User: How does a nanobody grip a site where exposed strand backbone lies beside greasy helix side chains, with charged residues around the rim? The target is a DUF402 domain-containing protein from Bacillota.

Target sequence: MNVDYIDFKTVSLTSKLDTSIGAELQLTQTGKVSVKLPEEWSGFAFLYLNIVIHDPEDKYFVFDITTETVIKLPDDVKEFSEEAMNAGMEIAQDKTFEAIRGISVAMGINELDLSGK

Starting nanobody: EVQLVESGGGLVQAGGSLRLSCAASGFSFFASGMDWYRQAPGKQRVVVASIDFFDSTKYSNSVKGRFTISRDNAKNTVYLQMNSLKPEDTAVYYCAAEVPGVDDGEDEQYWGQGTQVTVSS

A model of the two together, with the target as the first chain:
Amino acid sequence: MNVDYIDFKTVSLTSKLDTSIGAELQLTQTGKVSVKLPEEWSGFAFLYLNIVIHDPEDKYFVFDITTETVIKLPDDVKEFSEEAMNAGMEIAQDKTFEAIRGISVAMGINELDLSGK
Amino acid sequence: EVQLVESGGGLVQAGGSLRLSCAASGFSFFASGMDWYRQAPGKQRVVVASIDFFDSTKYSNSVKGRFTISRDNAKNTVYLQMNSLKPEDTAVYYCAAEVPGVDDGEDEQYWGQGTQVTVSS
Repeated sequence: MNVDYIDFKTVSLTSKLDTSIGAELQLTQTGKVSVKLPEEWSGFAFLYLNIVIHDPEDKYFVFDITTETVIKLPDDVKEFSEEAMNAGMEIAQDKTFEAIRGISVAMGINELDLSGK
Repeated sequence: EVQLVESGGGLVQAGGSLRLSCAASGFSFFASGMDWYRQAPGKQRVVVASIDFFDSTKYSNSVKGRFTISRDNAKNTVYLQMNSLKPEDTAVYYCAAEVPGVDDGEDEQYWGQGTQVTVSS
């Protein structure tokens, strides 16, 4: 299914970096997705990805981001389906990974690159 | 319709290994979290391993270091590699899917039928 990318926003961001650490951090990441639809079907869908990157004890580094990706389904599609979710998730992941990479650079830390995942 | 079909259970001697598979259909596997639960006779069903859409894994303390959960999005399949099996691991093992809610819907959990794992002394 081909879907149109409409818009992308970072809707929540919380981060912590303790710069007193002098050694390499071991990081882990988790993720969760949800979807919102407008009250009346219009072919638009809003995908929310929450990604948390942190050291296991949350002692030195926490990065918690939520993004919103808006897609438009083809006009002949009348409901949100498994195929639409898969297509939308590919777009939302790509956009979210780019946002994470850019924000990490702006924070002055090593680039957080999830594209090789 | 959501379907989860477990396979790979059986009888194995202590110290042995088994690999469970769970084939999924009828939902976005890519967007979903997947779990393995087990239920020993007379016990509550408990989670032993989980993997999210981002491939982050969690394990119960009783299986950590011995069991490995993994997923293959191309085959819509989740696996549980079980090594160094103990008689205490004897249970029915269930695959579960944590499917994202759409609109104001809650996330939904779906279950397979289960596969028996029996570990003998």

Reply: It has to combine hydrogen bonds with nonpolar packing. All structures and binding effects here are computed by a model, not measured. Numbering runs sequentially along each chain, without an antibody scheme.

At the start, CDR1 lies on the target helix carrying M85 and M89. CDR2 sets F53 and F54 against target residues including L49, I51 and F97, while CDR3 follows the target from K32 to L37.

User: What does P100M/D103E do in the first round?

Reply: It is predicted to impair binding severely. In the parent sequence, CDR3's P100 rests on target V33, and D103 makes a backbone-to-backbone hydrogen bond with target V35. The variant cannot be placed reliably, so its contacts offer no explanation.

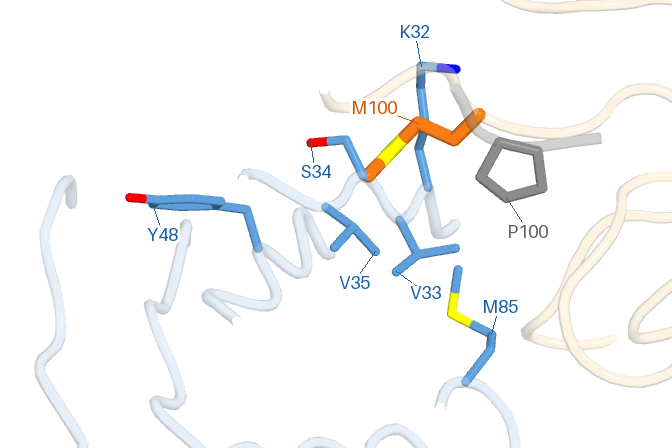
P100M laid onto the parent's pose, with the old side chain gray, the new one orange and target residues, including V33 and M85, blue. The close-ups each come from a single predicted structure, whose polar contacts are dashed; only those that persist from model to model count as bonds in the text.

User: What about D103S/D104T?

Reply: This pair is predicted to be harmless, with no gain, so the parent sequence stays. S103 only grazes target V35, T104 gives up the salt bridge to target K36, and binder A31 leaves target M89. Both aspartates appear dispensable.

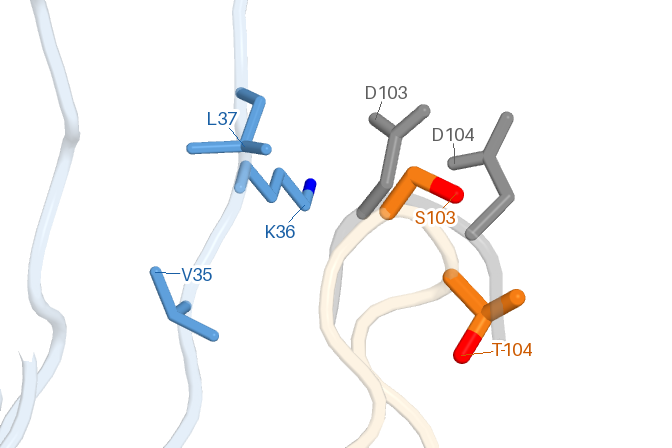
D103S/D104T beside target V35, K36 and L37.

User: And longer side chains there, D103Q/D104E?

Reply: Binding is predicted to stay about the same, and the edits are not kept. Q103 bonds to the backbone of target L37 instead of V35, and binder P100 gains target M85. E104 retains its charge but loses target K36, again suggesting that this salt bridge adds little.

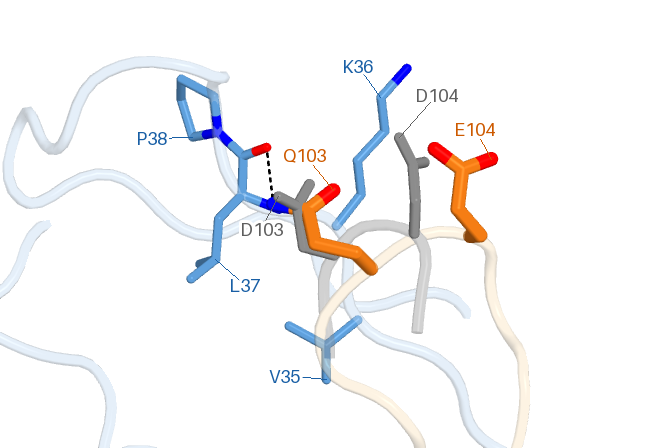
D103Q/D104E along target V35 to P38.

User: How does F30K/D104T fare?

Reply: It is predicted to boost binding and becomes the parent sequence. In CDR1, F30 lies against target M89, E90 and Q93, whereas K30 rests on target N86 and hydrogen-bonds to its backbone. T104 drops the salt bridge, while binder P100 and D103 pick up target M85 and K36, respectively. Lysine may suit this partly polar helix surface, though its effect is not isolated.

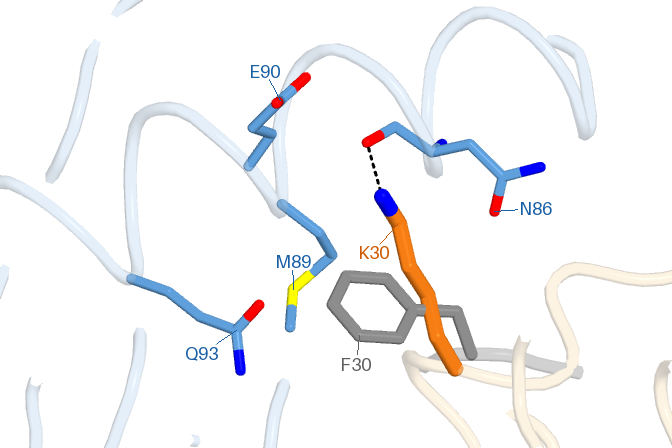
F30K among target N86, M89, E90 and Q93.

User: What follows from G33S/P100I?

Reply: The pair is predicted to diminish binding sharply. Binder position 33, in CDR1, has no stable contact before or after. I100 spreads along target V33, S34 and V35 but leaves M85, and binder K30 loses its hydrogen bond. Proline's ring may hold CDR3 in a useful shape, although the serine could also contribute to the loss.

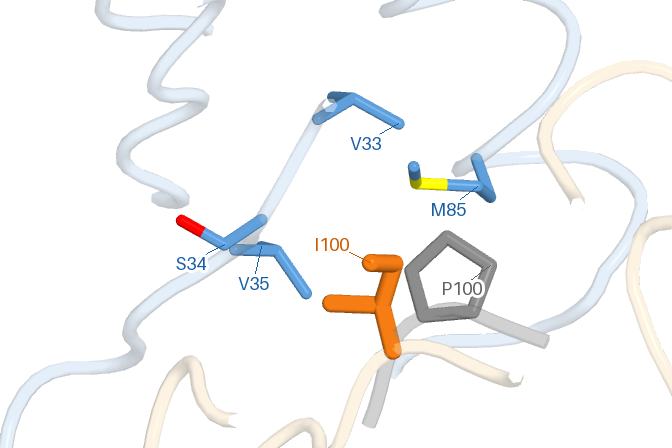
P100I near target V33, S34, V35 and M85.

User: And P100I/V102P?

Reply: This is also predicted to be very harmful. I100 again leaves target M85, and P102 only brushes target L37 and F80, where valine sits snugly. The bond from binder K30 disappears too. P100I is common to both setbacks, which casts suspicion on it without proving the case.

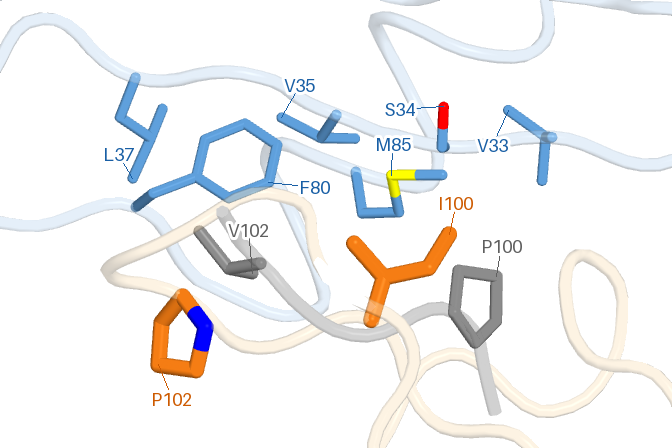
P100I/V102P with target V33, L37, F80 and M85.

User: What happens with D103M/D107Q in CDR3?

Reply: The edits are predicted to impair binding. M103 touches target L37 and E39 but lacks the aspartate residue's bonds to the V35 and L37 backbone. Q107 turns a marginal contact into packing on target K32 and a bond to the V33 backbone. These new contacts apparently fail to compensate.

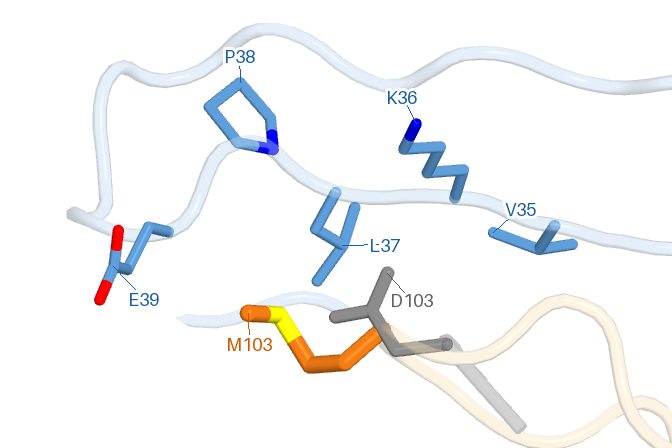
D103M alongside target V35 to E39.

User: What does the round with S28T/D107Y show?

Reply: It is predicted to diminish binding greatly. In CDR1, S28 hydrogen-bonds to target N86; T28 loses that bond while touching target E82 and M85. Binder K30 loses its bond to N86 as well, though Y107 gains one to the target V33 backbone. Threonine's extra methyl may unsettle CDR1's fit on the helix.

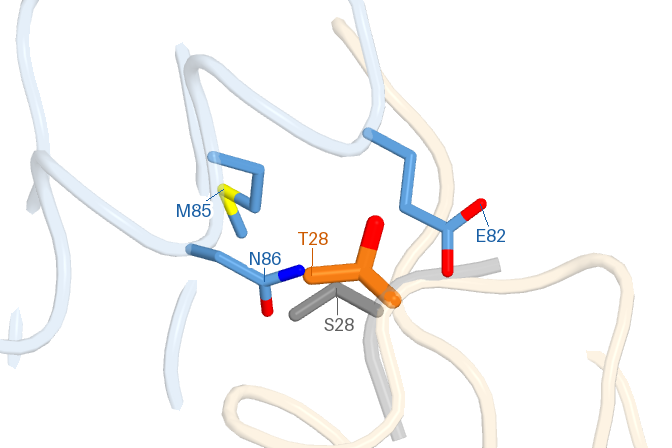
S28T facing target E82, M85 and N86.

User: How about F53N/V102Y?

Reply: That combination is predicted to be harmful. F53 packs across target G31, K32, V33, M89 and Q93, which the small, polar asparagine hardly reaches. Y102 keeps target L37 and F80 and adds V35, but binder D103 loses its backbone bond there. Removing the ring plausibly leaves nonpolar surface poorly covered.

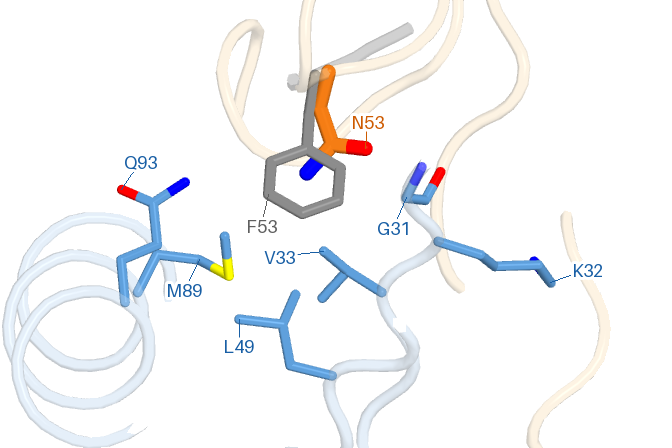
F53N amid target G31, V33, L49, M89 and Q93.

User: And F54L/D107T?

Reply: These edits are predicted to improve binding, and both enter the parent sequence. L54 keeps target Q29, T30, I51 and F97, releases L114 and K117, and adds G31. Its neighbour F53 gains target L49 and I51, while T107, like the aspartate, hardly engages. Perhaps the smaller leucine lets CDR2 settle closer, but the credit belongs to the pair.

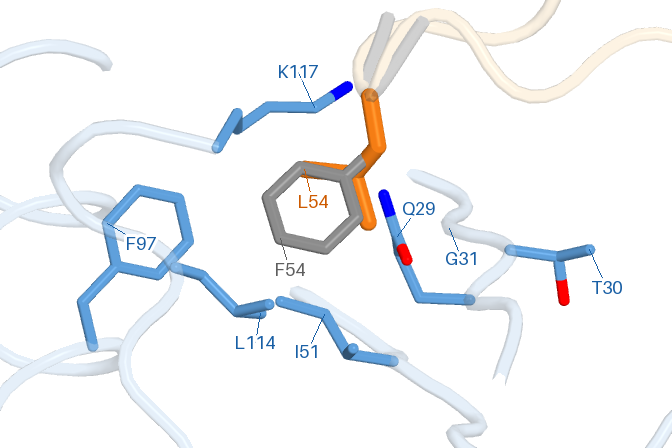
F54L with target Q29, I51, F97, L114 and K117.

User: What comes of P100A/G101K?

Reply: It is predicted to diminish binding. Alanine only skims target V33 and M85, where proline packs, and K101 engages target V35 no more than glycine does. Lost packing or an altered loop shape could be responsible, since proline and glycine both have unusual backbone preferences.

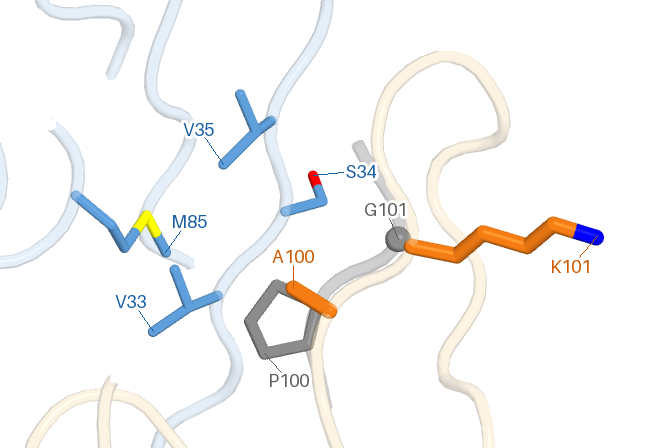
P100A/G101K near target V33, V35 and M85.

User: What about S28R/K30S in CDR1?

Reply: This round is predicted to be strongly harmful. R28 touches target E82 and M85, but neither new residue hydrogen-bonds to target N86. Binder A31 also loses target M85, and F53 loses target I51. A positive charge near E82 seems a poor substitute for the N86 bonds.

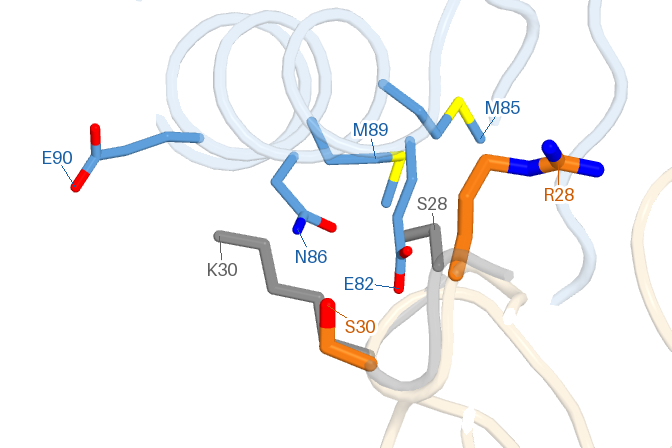
S28R/K30S against target E82, M85 and N86.

User: How does L54H/D103E do?

Reply: It is predicted to impair binding markedly. H54 bonds to target Q29 and reaches K117, but abandons T30, G31 and I51. E103 stays against target L37 without the bond to its backbone. A polar ring probably fits the greasy patch around I51 less well than leucine.

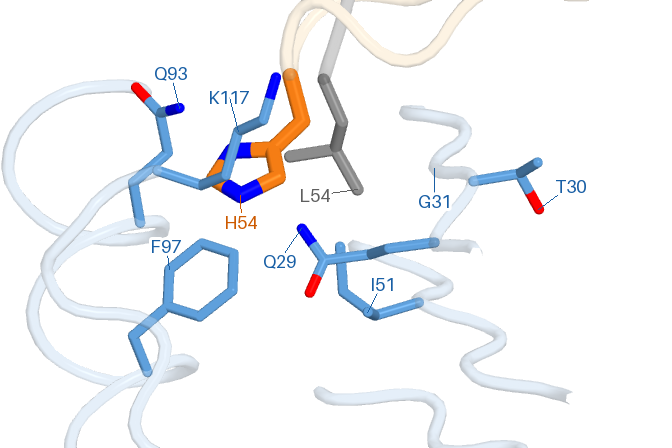
L54H among target Q29, I51, F97 and K117.

User: And D52H/L54N, both in CDR2?

Reply: Together they are predicted to be harmful. H52 touches target T30 and G31 but lacks aspartate's bond to the G31 backbone. N54 exchanges all of leucine's packing for a bond to target Q29, and binder K30 loses its hydrogen bond. As with histidine, a polar contact does not seem to repay the lost packing.

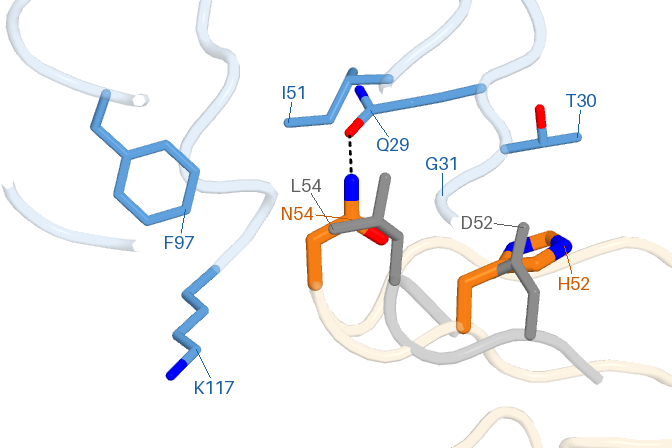
D52H/L54N beside target Q29, G31, I51 and F97.

User: What is the effect of F53Y/D103S?

Reply: The pair is predicted to diminish binding. Y53 bonds to target Q93 but loses K32 and I51, while binder L54 parts from target F97. S103 gives up the bond to target L37. Since D103S appears tolerated in an earlier pair, the tyrosine hydroxyl is the likelier problem.

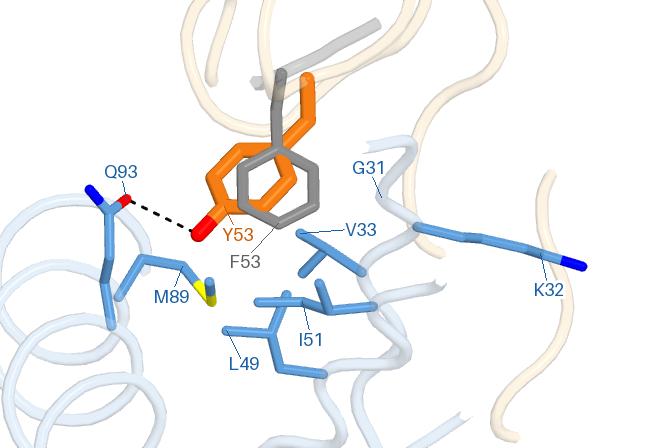
F53Y with target L49, I51, M89 and Q93.

User: What about S28D/L54Y?

Reply: It is predicted to impair binding heavily. The edits replace the serine that bonds to target N86 and the leucine lying on target I51 and F97. No dependable model of the bound variant emerges, so the cause stays open.

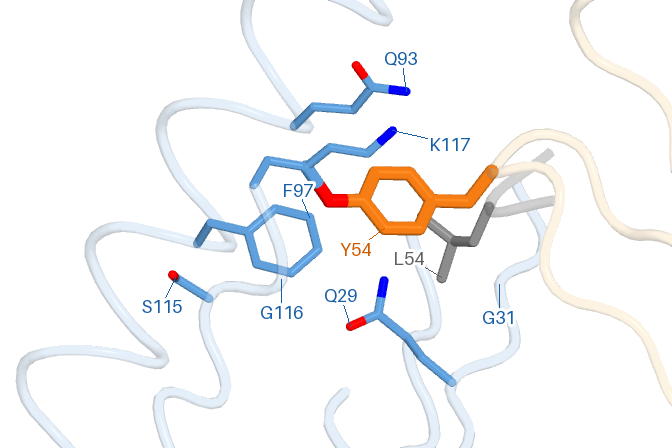
L54Y near target Q29, F97 and K117.

User: And V102P/D103E?

Reply: This pair is predicted to be helpful and is carried forward. P102 retains valine's contacts with target L37 and F80 and adds V35, while binder P100 gains target S34. E103 loses target L37 and has no lasting contact. Both edits appear earlier in losing pairs, so context seems to matter: proline may seat well at 102 when P100 is intact.

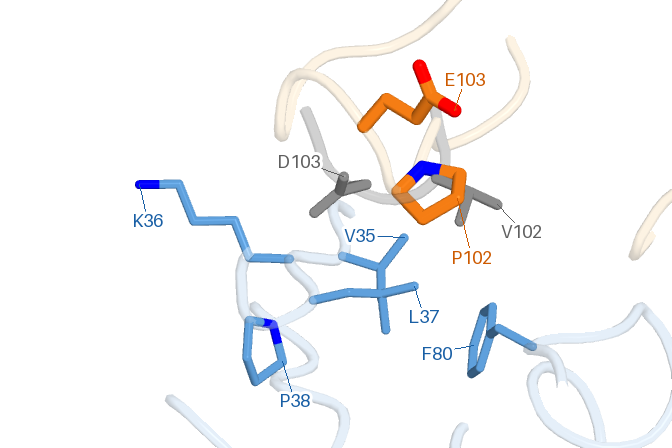
V102P/D103E beside target V35, L37 and F80.

User: What does D52N/F53Y do?

Reply: It is predicted to diminish binding steeply, so the parent sequence stands. N52 loses the bond to the target G31 backbone. Y53 finds the backbone of target N50 but leaves I51 and Q93, and binder L54 and S56 both slip off target T30. Even these conservative edits appear to disturb the seating of CDR2.

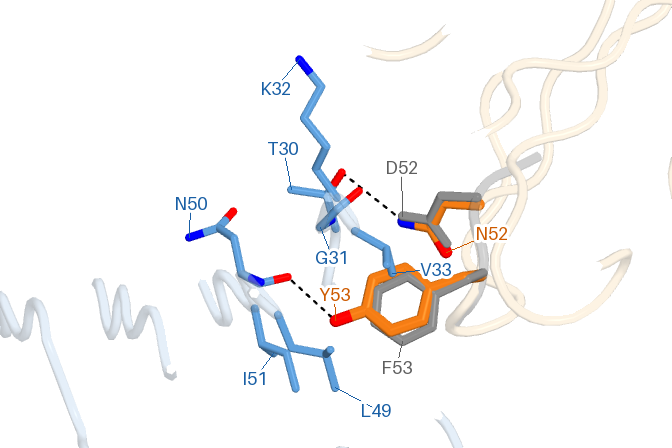
D52N/F53Y among target T30, G31, N50 and I51.

User: Which design is best overall?

Reply: The one carrying F30K/F54L/V102P/D103E/D104T/D107T, which is predicted to improve binding greatly over the start and has a confidently modelled interface.

Final nanobody: EVQLVESGGGLVQAGGSLRLSCAASGFSFKASGMDWYRQAPGKQRVVVASIDFLDSTKYSNSVKGRFTISRDNAKNTVYLQMNSLKPEDTAVYYCAAEVPGPETGETEQYWGQGTQVTVSS

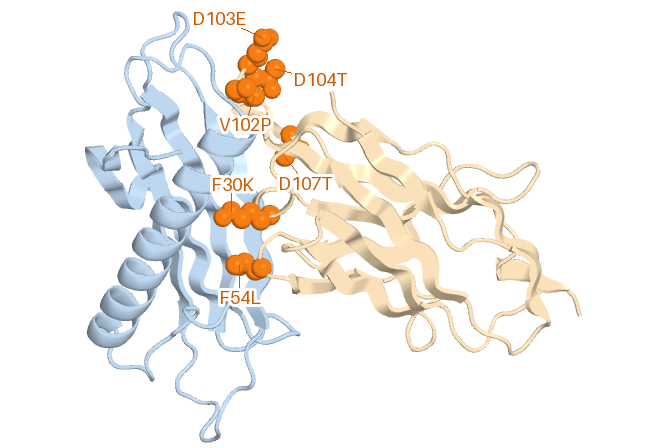
The final complex, with the target pale blue, the binder pale orange and the changed side chains as orange spheres.

User: So what does this target want from a binder?

Reply: The predictions favor a nonpolar centre in CDR2, with phenylalanine at 53 and leucine at 54 covering target L49, I51, M89 and F97. Beside them, binder D52 and S56 hydrogen-bond to the target's strand backbone. In CDR1, they favor a small serine at 28 and lysine at 30, both bonding to target N86, with A31 against the helix methionines. In CDR3, prolines at 100 and 102 suit the surface formed by target V33, V35, L37, F80 and M85, while the aspartates at 103, 104 and 107 appear replaceable.

Because the edits come in pairs, these single-position preferences are inferences. With that caution, the predictions argue against polar groups at binder positions 53 and 54, larger side chains at 28, and replacing D52 or P100. They also disfavor gaining a hydrogen bond at the cost of CDR2's nonpolar packing.